Q: How does one small protein cover a greasy helix, a histidine-rich pocket and an acidic patch? The target is a subclass B3 metallo-beta-lactamase from Alphaproteobacteria: MIRRSLAALLALAATPALAGSPASWSQPIAPFHIVGPVWYVGTRGLAVYAIKTDAGAILVSGPLAESAPLIERNLKSIGIAPAQLKLMLNSHAHFDHAAAFAALRRDTGARLVASAGDAPALRRGRHEADNTNGHTRFPAVPVDRIVRDGETIRLGAVGITATLTPGHTPGCTTWSMPVTERGRTLRVVFPCSITVAGNVLHGNRAYPGIVADYRRSFARMAAMPADIVLPMHPEFADVLEREARAKAGAGVGAFVDPALLGRIATEARADFDNKLRADGFSARNRLVRRNNPSQHGANGT

The starting minibinder has 75 residues: PSEADRERASRELERLERELERELERAQGYSAEAAAVLGHRWRKRLRRFYRESGDGLSEAERRLIRAIIRFLRMF

A: Each surface offers different chemistry. All structures and outcomes here are computed predictions, not laboratory measurements. Changes are to the binder, their contact partners belong to the target, and the parent is the best design so far.

Q: Binder G29 makes a backbone hydrogen bond with target G20, and A34 rests against P22 and W25. Would G29V with A34G hurt the predicted grip?

A: Yes, it would weaken it. V29 keeps the bond, but G34 only grazes its partners, so the missing methyl may matter.

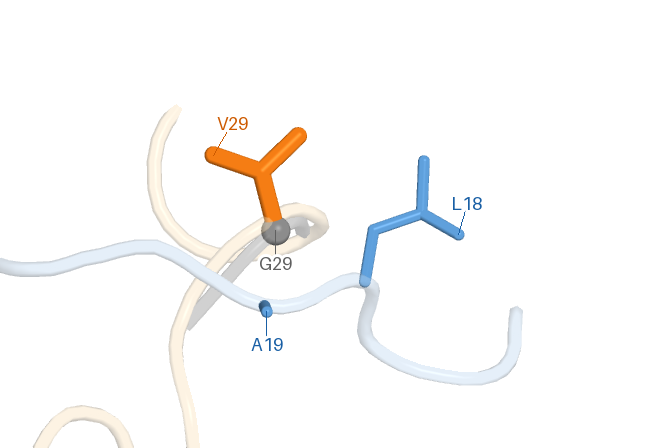
G29V near target L18 and A19, with the old side chain gray, the new orange and target residues blue. Throughout, dashed lines are the polar contacts of just the one model drawn; the discussion ignores those that don't recur across predictions.

Q: E17 grazes S5, and F71 covers L9, L10 and A13. Is E17R with F71Y predicted to bind less well?

A: No, about as well, so the parent stays. R17 settles against S5 while Y71 loses L9, perhaps an even trade.

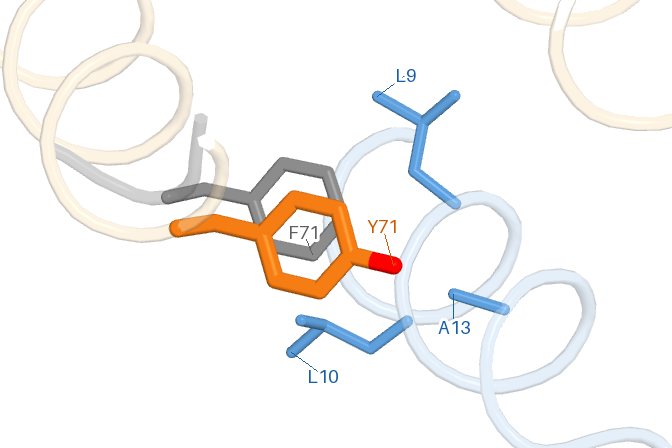
F71Y near target L9, L10 and A13.

Q: Q28 touches L12, A34 meets P22 and W25, I68 meets L9, and M74 brushes K275. Do Q28M, A34V, I68L and M74E push predicted affinity up or down?

A: Far down. No reliable binding arrangement emerges, so contacts cannot explain why.

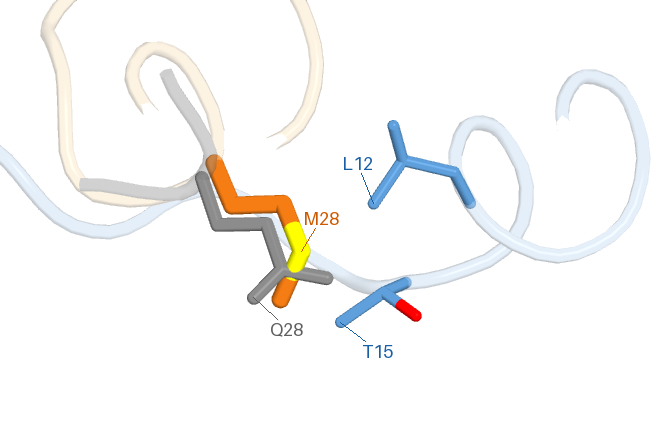
Q28M near target L12 and T15.

Q: L20 touches L9 and A32 touches A197, while E25 and R47 skim L12 and E267. What do L20T, E25D, A32G and R47K do to expected affinity?

A: They reduce it greatly. T20 still reaches L9, while G32 trades A197 for a backbone bond to T132. Reduced hydrophobic burial may contribute.

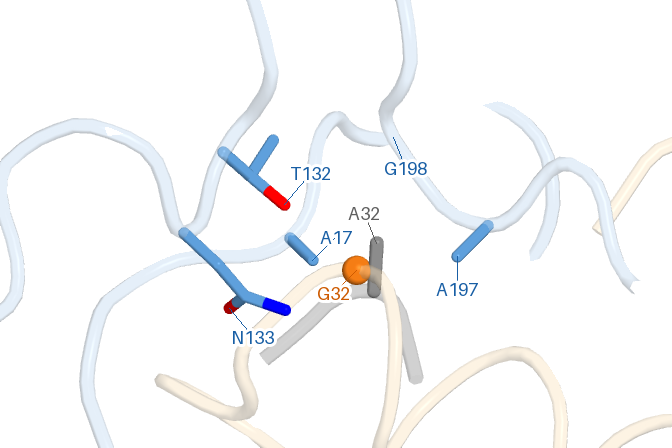
A32G near target T132 and A197.

Q: E33 hydrogen-bonds to T195 and H233, S31 brushes G20 and W25, A34 meets P22 and W25, and I68 meets L9. Would S31F, E33V, A34Q and I68M loosen the modelled grip?

A: Yes, severely. The mutant cannot be placed with confidence. Valine cannot make glutamate's hydrogen bonds, but any of these changes could contribute.

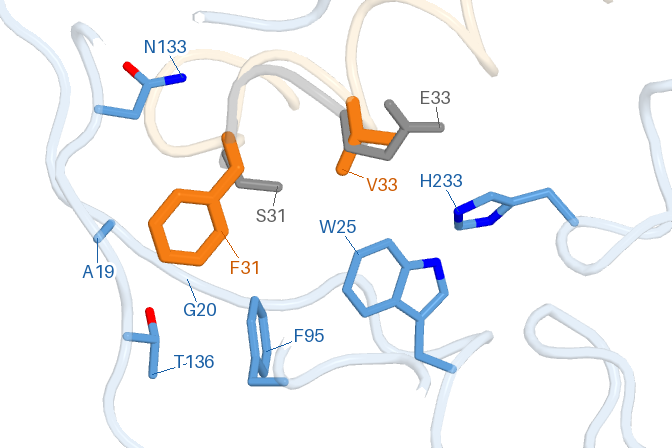
E33V and S31F near target G20, W25 and H233.

Q: E17 and E25 graze S5 and L12, L20 touches L9, and F75's backbone bonds to K275. Should E17D, L20F, E25S and F75E give weaker predicted binding?

A: Yes, weaker. D17 bonds to S5 and F20 spans S5 and L9, but E75 loses its bond and binder L24 leaves L9. Those losses may outweigh the gains.

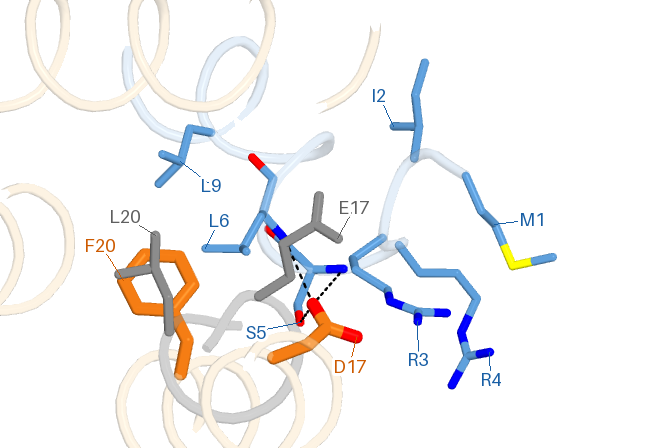
E17D and L20F near target S5 and L9.

Q: L20 and L24 share L9, E33 bonds to T195 and H233, and L64 lacks a steady partner. Which way do L20W, L24I, E33P and L64W move computed affinity?

A: Down. W20 adds A8 and W64 reaches R3 and L6, but I24 leaves L9 and P33 forfeits the pocket's hydrogen bonds, a plausible cost.

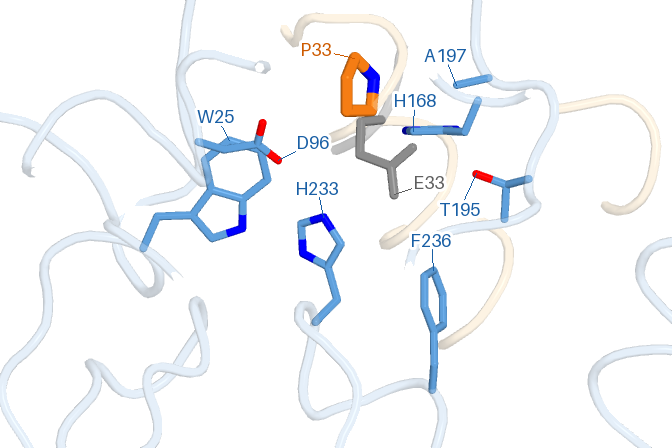
E33P near target T195 and H233.

Q: The G29 and Y30 backbones pair with G20 and L18, Y30 covers S21 and P22, and E17 and S31 skim S5 and G20. How do E17H, G29L, Y30L and S31T affect predicted affinity?

A: They reduce it sharply. The backbone bonds survive and H17 and T31 add hydrogen bonds, though L30 loses S21. The contacts hardly explain such a drop; the loop may need glycine's flexibility or an aromatic ring.

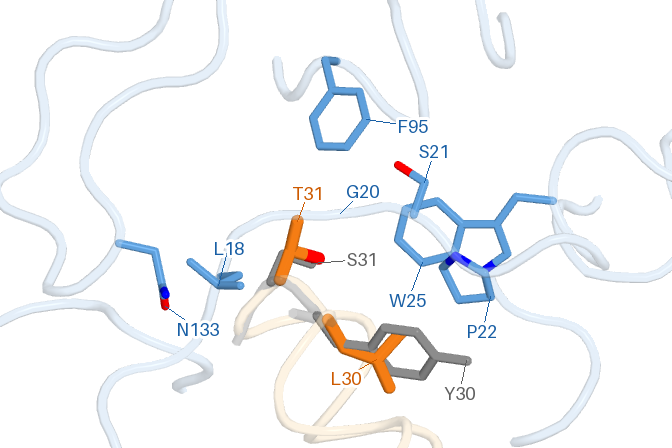
Y30L and S31T near target G20, S21, P22 and F95.

Q: L24 and I68 touch L9, A32 touches A197, and R47 brushes E267. Would L24I, A32I, R47Q and I68M hurt the expected grip?

A: Yes, they would weaken it. I32 keeps A197 and M68 shifts to L6, while binder E33 loses H233, suggesting a disturbed pocket fit.

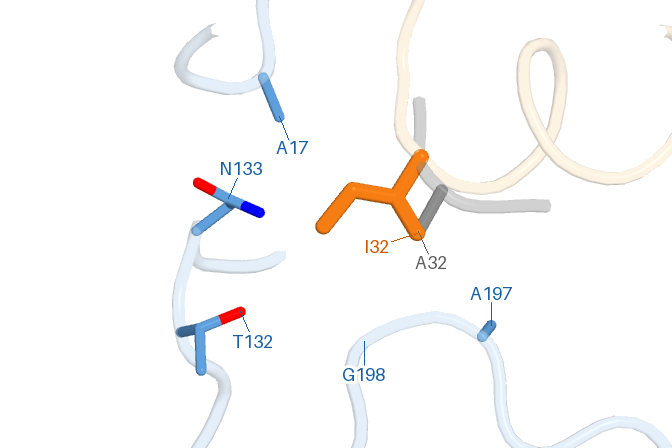
A32I near target N133 and A197.

Q: L24 covers L9 and L12, E33 bonds to T195 and H233, and V37 and H40 lie against E235 and F236. Is a mutant with L24W, E33L, V37N and H40Y predicted to bind less well?

A: Yes, far less well. N37 and Y40 lose E235, and L33 sits among H94, F95, D96 and N133. That largely polar pocket probably suits leucine poorly.

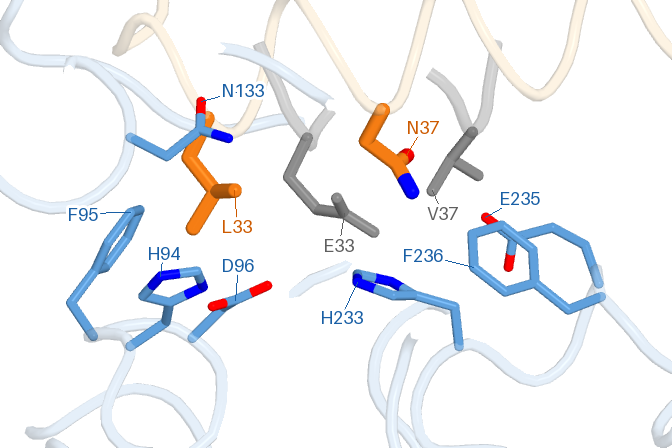
E33L and V37N near target H94, D96 and H233.

Q: A32 touches A197, and H40 bonds to E235's backbone. Do A32S and H40Y push modelled affinity up or down?

A: Neither, it seems, and the starting design remains the parent. S32 adds hydrogen bonds to N131, N133 and G198, while Y40 keeps F236 but loses E235. The effects may cancel.

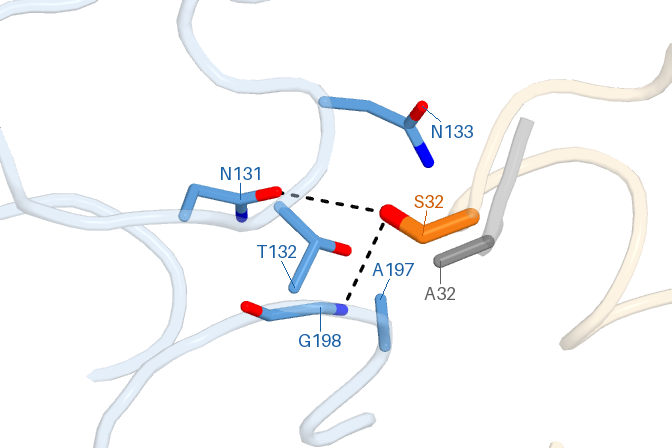
A32S near target N131, N133 and G198.

Q: E17 skims S5, L24 covers L9 and L12, A32 meets A197, and A34 meets P22 and W25. What do E17Q, L24F, A32R and A34G do to predicted affinity?

A: They reduce it. F24 keeps its partners and R32 moves to target A17 and G198. G34 again loosens contact with P22 and W25, a possible cause.

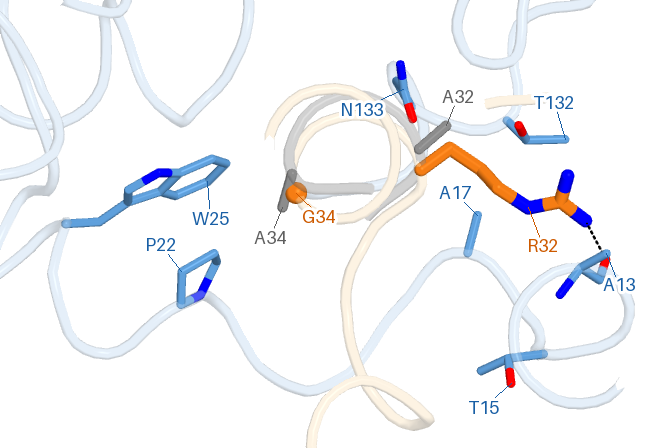
A32R and A34G near target A17, P22 and W25.

Q: L24 rests against L9 and L12, while L64 has no lasting contact. Would L24A with L64F hurt the computed grip?

A: No, it would improve it, and this mutant becomes the parent. A24 meets A8 and F64 meets R3, while binder E21 gains R4 and A8, and A27 gains L12. The smaller side chain may let the helices nestle closer, though neither change is tested alone.

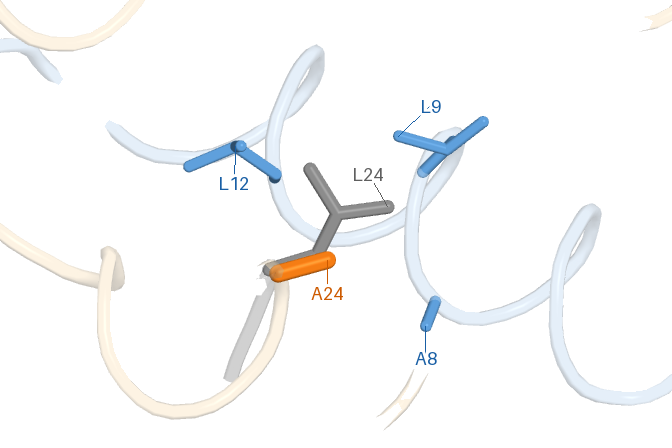
L24A near target A8, L9 and L12.

Q: In this parent, the R73 and F75 backbones bond to K275, and F75 covers L9, L12 and A13. Is R73I with F75Y expected to bind less well?

A: Yes, less well. I73 touches D271 and N274, and Y75 bonds to L9's backbone, but binder Y30 loses its bond to L18. Isoleucine may suit acidic D271 poorly, or tyrosine may disturb the greasy patch.

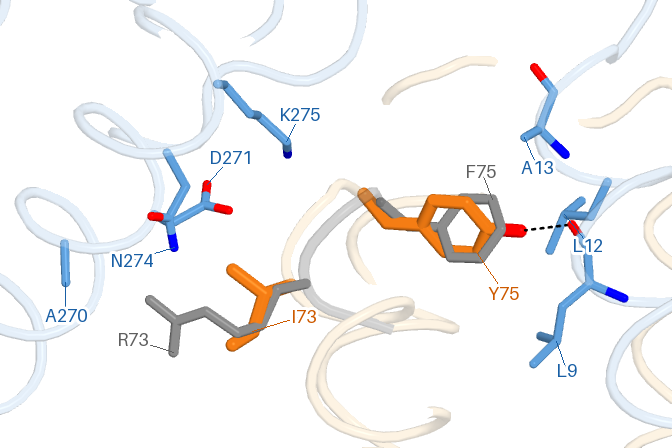
F75Y and R73I near target L9, L12, D271 and N274.

Q: E25 grazes A8, G29 pairs with G20, K44 forms a salt bridge with D238, and F75 covers that greasy patch. Do E25P, G29Q, K44L and F75M send predicted affinity up or down?

A: Far down, with no dependable placement. Proline may break the first helix and leucine cannot keep the salt bridge, but there are no contacts to confirm a cause.

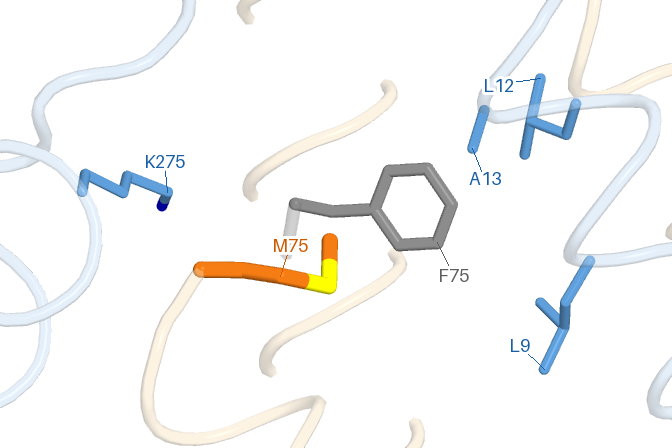
F75M near target L9, L12, A13 and K275, with the mutant laid onto the parent's pose.

Q: Y30 lies along G20, S21 and P22, E33 bonds to T195 and H233, and R43 and R48 lack steady partners. What do Y30W, E33D, R43K and R48A do to modelled affinity?

A: They raise it, giving a new parent. W30 keeps that packing but loses the backbone bond to L18. D33 hydrogen-bonds to H94, N133 and H168 despite the like charge of nearby D96. K43 forms salt bridges with E267 and D271, while A48 stays free. The new polar contacts probably help, though no change is isolated.

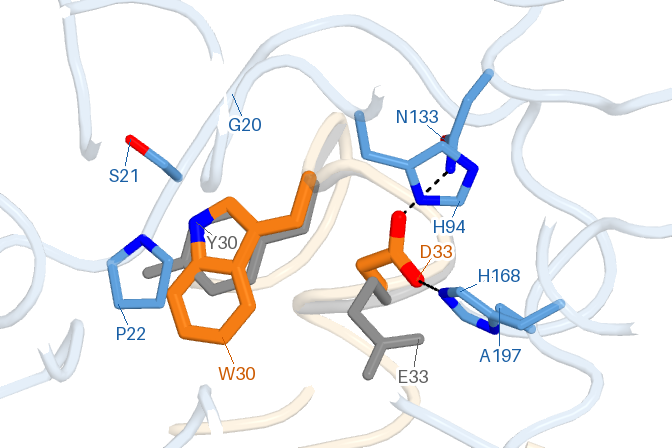
E33D and Y30W near target P22, H94, N133 and H168.

Q: L38 has no regular partner, and I68 touches L6 and L9. Would L38F with I68L hurt the predicted grip?

A: No, it should hold steady, and the parent stays. F38 gains L9 and L12, perhaps offsetting L68's loss of L9.

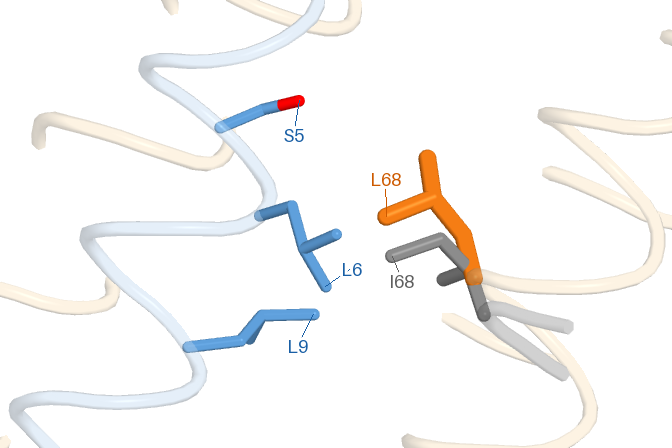
I68L near target S5, L6 and L9.

Q: Which design comes out best overall?

A: The one carrying L24A, Y30W, E33D, R43K, R48A and L64F. It has a confidently modelled interface and is predicted to bind better than the start: PSEADRERASRELERLERELEREAERAQGWSADAAAVLGHRWKKRLRAFYRESGDGLSEAERRFIRAIIRFLRMF

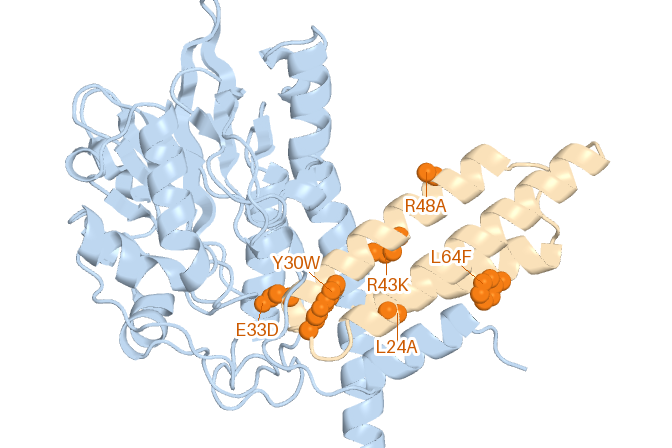
The final complex, with the target pale blue, the binder pale orange and changed side chains as orange spheres.

Q: What does this target want from a binder?

A: The predictions favor an acidic residue at binder position 33 for the histidine-rich pocket, supported by glycine at 29, an aromatic ring at 30, alanine or serine at 32, and alanine at 34. Binder V37 and H40 cover target E235 and F236, while positive charges at 43, 44, 47 and 73 meet target D238, E267 and D271. Along the target's greasy helix, they favor binder L20, a small A24, an aliphatic residue at 68 and aromatic rings at 64, 71 and 75.

They disfavor nonpolar residues at 33, shrinking or enlarging A34, and replacing G29 or F75, though these lessons all come from combined changes. Extra contacts alone do not reliably improve predicted binding.